The target is an EAL domain-containing protein from Oscillatoriales, and the sequence used here may represent just one of its domains. The site is a largely hydrophobic helical surface bordered by a more polar stretch at the start of the chain.

Target sequence: MIKIDRSFIRNIIADSKTEAITIAIIQMAHSLNLRVVAEGVETQAELDFLRKHKCDEIQGYLFSAPLPTSKFEQLLKEGKKSI

The starting design is a helical minibinder of 84 residues: SDPKIKKIVAAWVKELSERVAAIPGPTSEDFIRVFLNLGLEYLRGLSQREIERKFYFAQVAFLAESQGVTPEEGEAFMIAMRNQ

Modelled complex:
């Protein structure tokens, strides 16, 4: 499983270079039949970006273990942010 | 950490930068295409563990370049952010 470090996730919205590198990592991992987990996801914007580019798993401060992207999104809709 | 892997990844990142710079007015799609093609050249025939290590050190190298620091300093920053 390929991990995208929190340092990259923090900057994917504000920095087009980091955005492009993240997309390339996901696409390359999938071409090699490897799954991708993104660490340190804290915002809806970061989640939306990772979902758009088909990141397999998401890990954030509110969760102790990686979650499938669809599951992470579901928790956000249910208002679990207050935890 | 493995100094040989770090040197190989630094060469990979340098060659990526050179290939992208050769494209007039490069787009994000151009960068992604070059990164994918070059990555497959470097990763062909490697084990999954070796591929995972190269991805890790590629992130270290890109972060270090973006911050103007050594790969060792970039790695220390990544570790510190994970423990924050």
């Amino acid at each position: 499983m390929i991990k995208i470090d929190r340092s990259f996730i923090r900057n994917i919205i504000a920095d087009s270079k980091t955005e492009a590198i993240t997309i390339a990592i996901i696409q390359m991992a999938h071409s090699l039949n490897l799954r991708v987990v993104a660490e340190g996801v804290e915002t809806q914007a970061e989640l939306d970006f990772l979902r758009k580019h088909k990141c397999d798993e998401i890990q954030g401060y509110l969760f102790s273990a990686p979650l499938p992207t669809s599951k992470f999104e579901q928790l956000l809709k249910e208002g679990k942010k207050s935890i | 950490s493995d100094p040989k892997i770090k040197k190989i990844v630094a060469a990979w990142v340098k060659e990526l930068s050179e290939r992208v710079a050769a494209i007039p007015g490069p787009t994000s799609e151009d960068f992604i295409r070059v990164f994918l093609n070059l990555g497959l050249e470097y990763l062909r025939g490697l084990s999954q563990r070796e591929i995972e290590r190269k991805f890790y050190f590629a992130q270290v190298a890109f972060l270090a370049e973006s911050q103007g620091v050594t790969p060792e300093e970039g790695e220390a920053f990544m570790i510190a952010m994970r423990n924050q």

The binder's second helix lies along target residues A20 to L32, with M28 amid the nonpolar contacts. Its third helix shares this surface and hydrogen bonds to the backbone of target M1, K3 and D5, while the fourth meets target D5, R6, S7 and R10. Nothing here is measured experimentally; both structures and binding effects are computational predictions.

The first candidate carries F62V in the third helix, and predicted affinity falls. Phenylalanine rests against target I21, whereas the valine variant cannot be placed reliably on the target. The shorter side chain probably fails to reach this nonpolar patch. The starting sequence remains the working design.

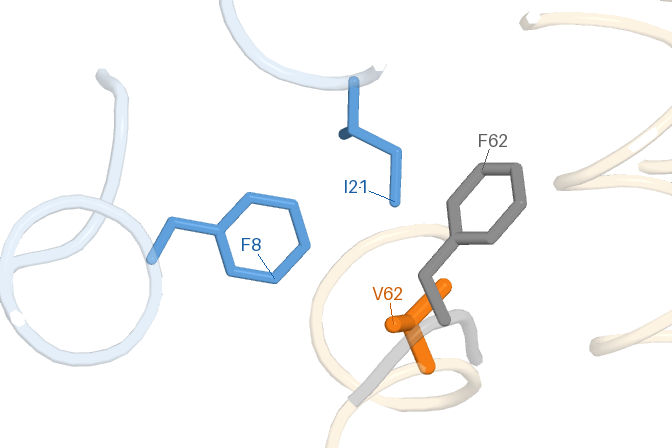
F62V near target F8 and I21, with the old side chain gray, the new one orange and target residues blue. In every panel, a dashed line is a polar contact in that particular model; the text follows the consensus of the predictions, so the two can differ.

With G39H, in the second helix, computed binding is about the same. Glycine only grazes target M28, and histidine finds no lasting partner. Nearby, binder L40 and R44 pick up target S31 and L32, while binder F31 and I32 let go of target A20 and I23. These shifts may offset each other, and the edit is not kept.

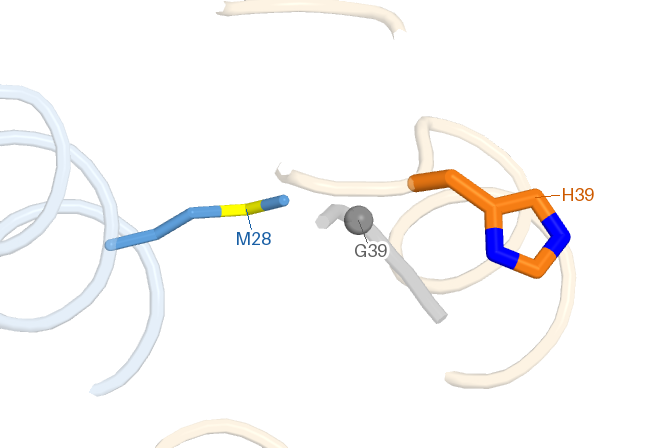
G39H beside target M28.

Q59Y, in the third helix, sends computed binding down. Glutamine hydrogen bonds to the backbone of target K3 and D5 while touching F8 and I25; with tyrosine, no dependable binding mode emerges. An amide can donate and accept hydrogen bonds through separate atoms, a geometry that a bulky phenol probably cannot reproduce here.

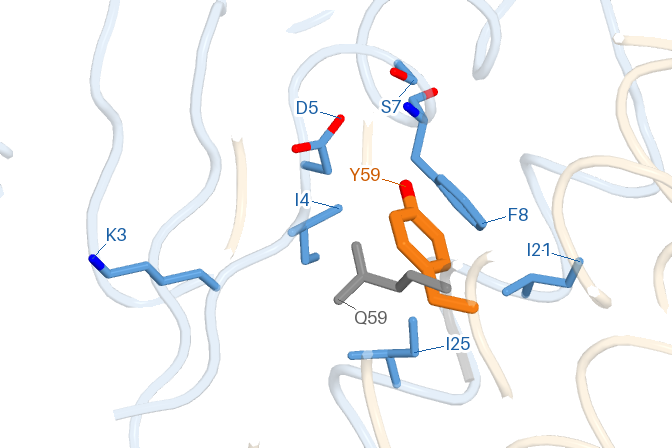
Q59Y laid onto the earlier design's pose, among target residues including K3, D5, F8 and I25.

The next candidate combines L43V in the second helix with L63Y in the third. Predicted affinity rises sharply, and this becomes the working design. Valine keeps leucine's contact with target L32 but gives up M28, while tyrosine extends the contact at position 63 from target S7 to F8 as well. Elsewhere, binder F55 reaches target A29, binder E65 forms a salt bridge with target K17, and binder I51 eases away from target L32. Added aromatic packing is a plausible cause, although this comparison cannot divide the credit between the edits.

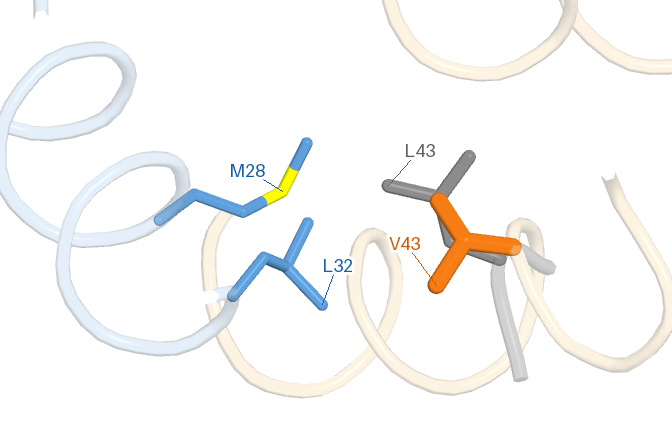
L43V with target M28 and L32.

When F35W in the second helix is paired with F62M, computed binding goes down steeply. Tryptophan adds target I21 and M28 to phenylalanine's A24 and I25, and methionine preserves the contacts with target F8 and I21. Binder F55 loses target A29, but more contacts appear than vanish, so they do not readily explain the result. Neither edit can be blamed alone.

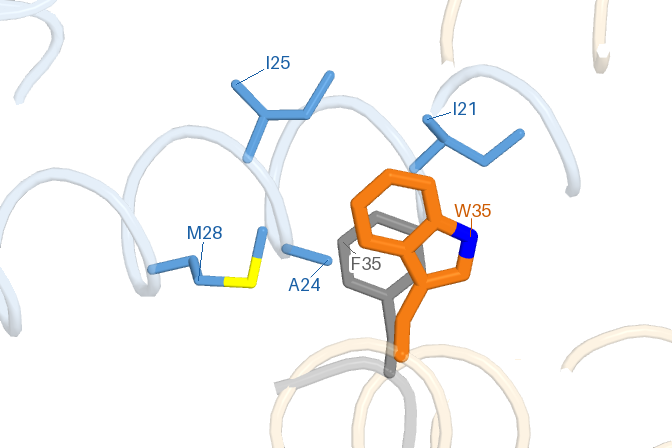
F35W among target I21, A24, I25 and M28.

Y63L restores the original leucine while retaining V43, and predicted affinity falls a long way. Tyrosine sits against target S7 and F8, both of which leucine merely brushes. This reversal isolates position 63 and suggests that the ring's greater reach supplies much of the earlier gain. Y63 stays.

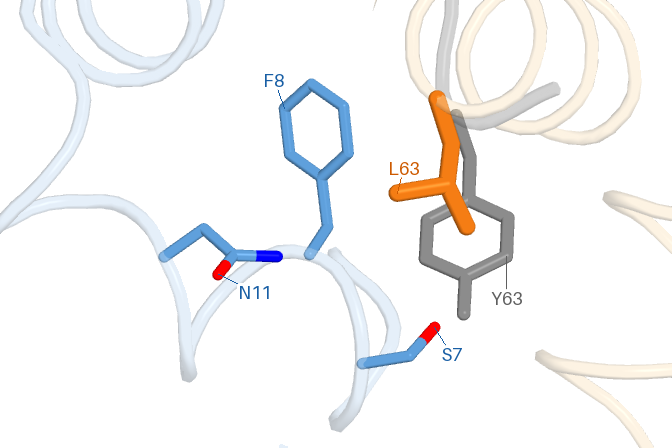
Y63L near target S7, F8 and N11.

A large drop in computed binding follows T70D, an edit in a binder loop. Neither threonine nor aspartate holds a contact with the target. Among several shifts elsewhere, binder F55 and M81 lose target A29 and S7, respectively. The new charge might disturb the loop and the adjoining helices, but direct contacts offer no explanation.

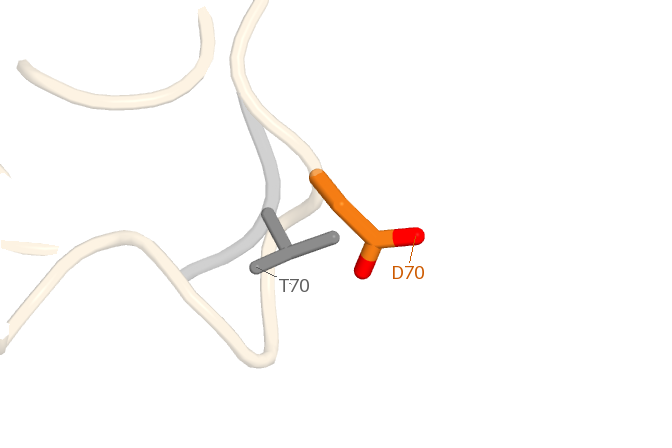
T70D, with no target residue close enough to draw.

F35T leaves predicted affinity essentially unchanged. Phenylalanine touches target A24 and I25, and threonine only A24, while binder F31 gains target K17 and binder L40 gains target M28. The ring appears dispensable, perhaps because its neighbours compensate. The working design keeps F35.

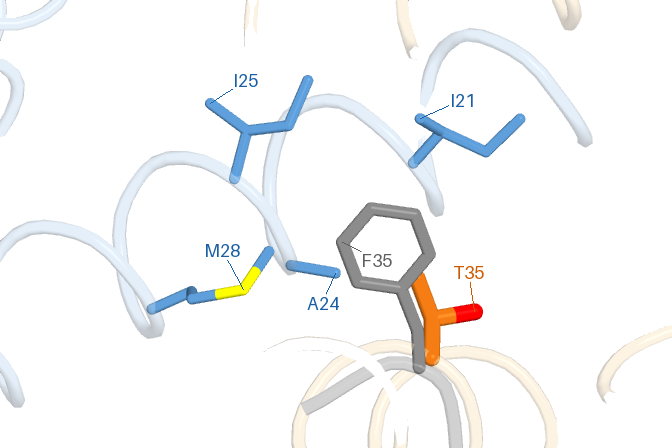
F35T facing target I21, A24, I25 and M28.

For the candidate with Q48W in the third helix and M78K in the fourth, predicted affinity falls heavily. The original residues lie against target L34 and D5, respectively, and the variant has no trustworthy position on the target. Lysine might seem a natural partner for aspartate, but its charge could be costly in a packed setting. Tryptophan's bulk could equally be responsible.

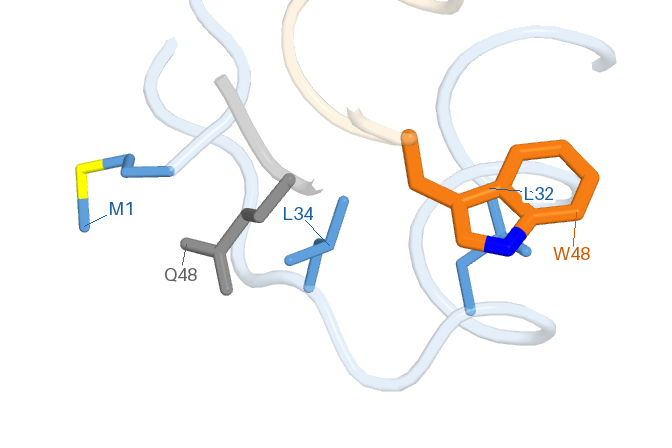
Q48W laid onto the earlier design's pose, near target M1, L32 and L34.

Y63S takes computed binding far down. Where tyrosine covers target S7 and F8, serine leaves the arrangement of the complex uncertain. A hydroxyl alone seems no more sufficient than leucine's aliphatic surface, which again points to the size and shape of the ring.

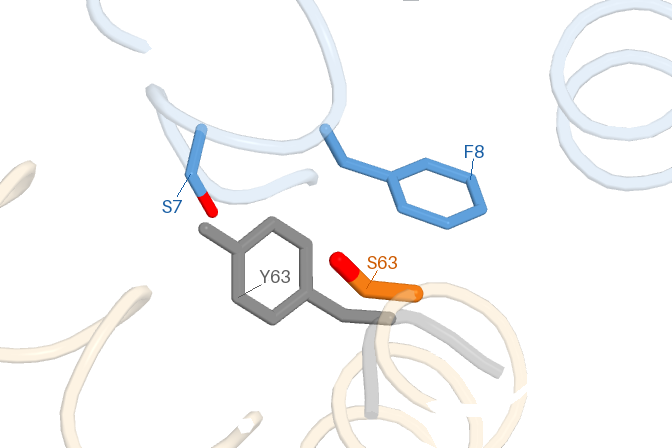
Y63S beside target S7 and F8.

With F35Y, predicted affinity holds about level, and the edit is not adopted. Tyrosine keeps target A24 and exchanges I25 for M28. Since phenylalanine, threonine and tyrosine fare alike, this position seems tolerant despite lying within the interface.

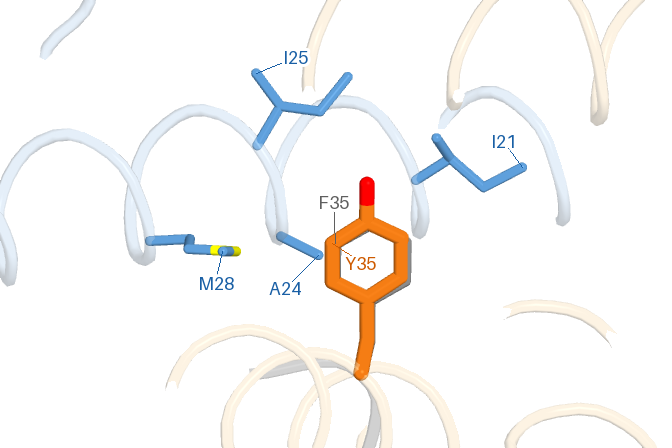
F35Y alongside target I21, A24, I25 and M28.

Computed binding goes down greatly with M78T. Methionine leans on target D5, and the threonine variant yields no convincing complex. A long, flexible side chain may be needed to fill the space beside this aspartate, which also engages binder Q59 and R82.

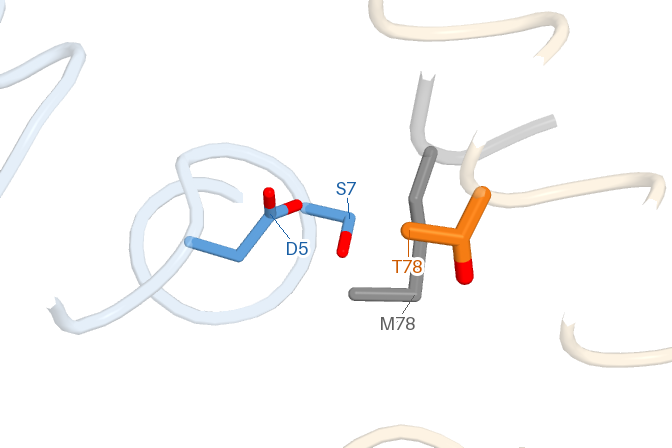
M78T near target D5 and S7.

Another candidate enlarges two residues of the third helix through I51Y and F55W, and predicted affinity falls steeply. Isoleucine only skims target L32 and L34, but phenylalanine nestles among target I2, I25, M28 and A29. The variant's placement is unresolved. Crowding of a well-filled pocket is a reasonable inference, though either edit could cause it.

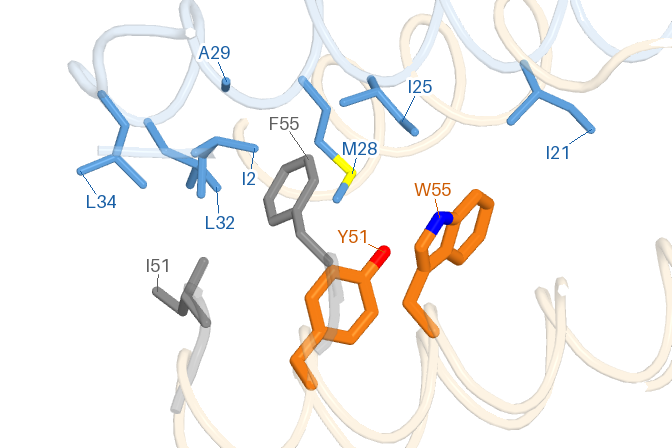
F55W and I51Y laid onto the earlier design's pose, with target residues including I2, I25, M28, A29, L32 and L34.

L36V, in the second helix, makes computed binding go up and joins the working design. Leucine contacts target M28, whereas valine contacts both A24 and M28. Binder L40 also reaches target M28, and binder M81 gains a backbone hydrogen bond with target R6. The compact, branched side chain may let the helices settle together over the small alanine.

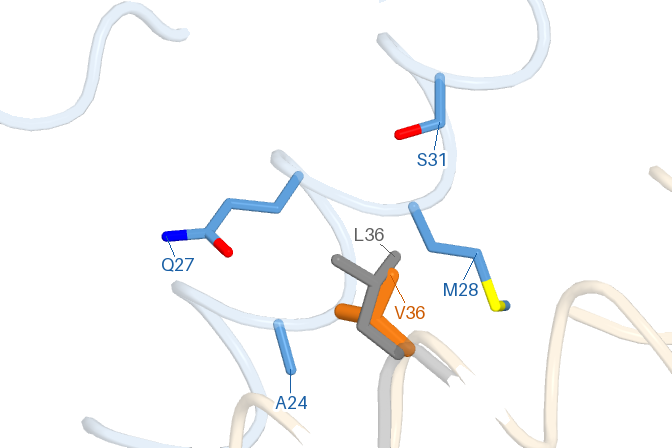
L36V opposite target A24, Q27, M28 and S31.

Predicted affinity rises with K54F in the third helix, and this edit is also carried forward. Lysine scarcely meets target M28, while phenylalanine presses against it. Binder V43 regains that methionine as binder W12 loses it. Aromatic rings pair well with methionine's polarizable sulfur, and replacing a charge at the edge of a hydrophobic patch may help too.

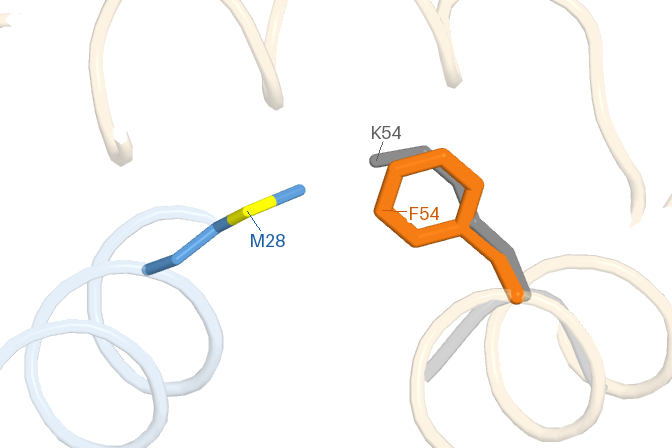
K54F next to target M28.

Combining R44K in a binder loop with Q48K makes no appreciable difference to computed binding. Position 44 has no persistent target contact with either side chain, and lysine at 48 touches target L34 as glutamine does, presumably through its aliphatic stem. Binder E52 loses its packing against target M1. Neither edit is retained.

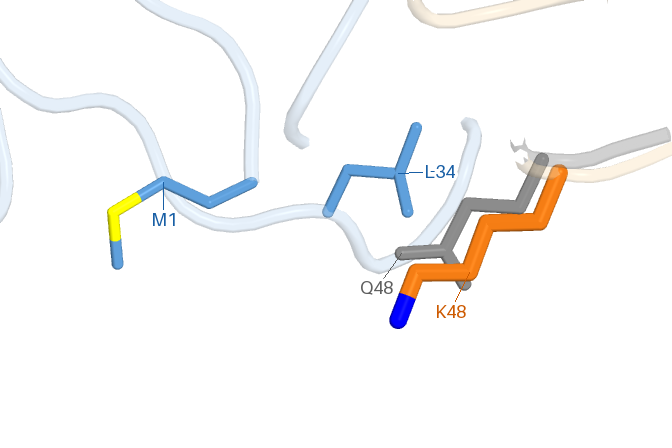
Q48K near target M1 and L34.

The best design overall is the K54F candidate, which also carries L36V, L43V and L63Y. Its predicted affinity is far above that of the start, and its interface is modelled with confidence.

Final sequence: SDPKIKKIVAAWVKELSERVAAIPGPTSEDFIRVFVNLGLEYVRGLSQREIERFFYFAQVAFYAESQGVTPEEGEAFMIAMRNQ

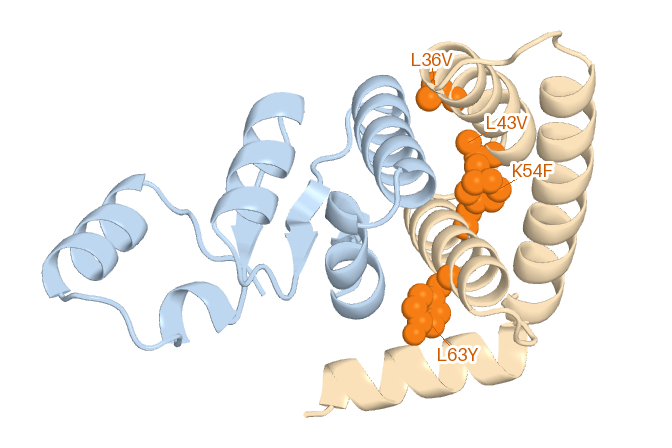
The whole final complex, with the target pale blue, the binder pale orange and the side chains that differ from the start as orange spheres.

The predictions favor a binder that surrounds target M28 and its helical neighbours with well-fitted nonpolar side chains: a compact valine at binder position 36 and a phenylalanine at 54, alongside L40, V43 and F55, whose individual contributions are not isolated. Toward target S7, F8 and I21, they favor the aromatic reach of binder F62 and especially Y63. At the polar border they favor glutamine at 59 to pair with the target backbone and methionine at 78 beside target D5. Binder E52 adds a hydrogen bond, and E65 and R82 add salt bridges, though none of these is varied.

Binder position 35 accepts threonine or tyrosine, 39 accepts histidine, and 44 and 48 accept lysines together, all without predicted gain. The edits to avoid are those that shorten binder residues 62, 63 or 78, replace the amide at 59 with tyrosine, or put aspartate at loop position 70. The pairs F35W with F62M, Q48W with M78K, and I51Y with F55W are also disfavored, suggesting that on this surface a side chain's fit matters more to predicted affinity than its bulk.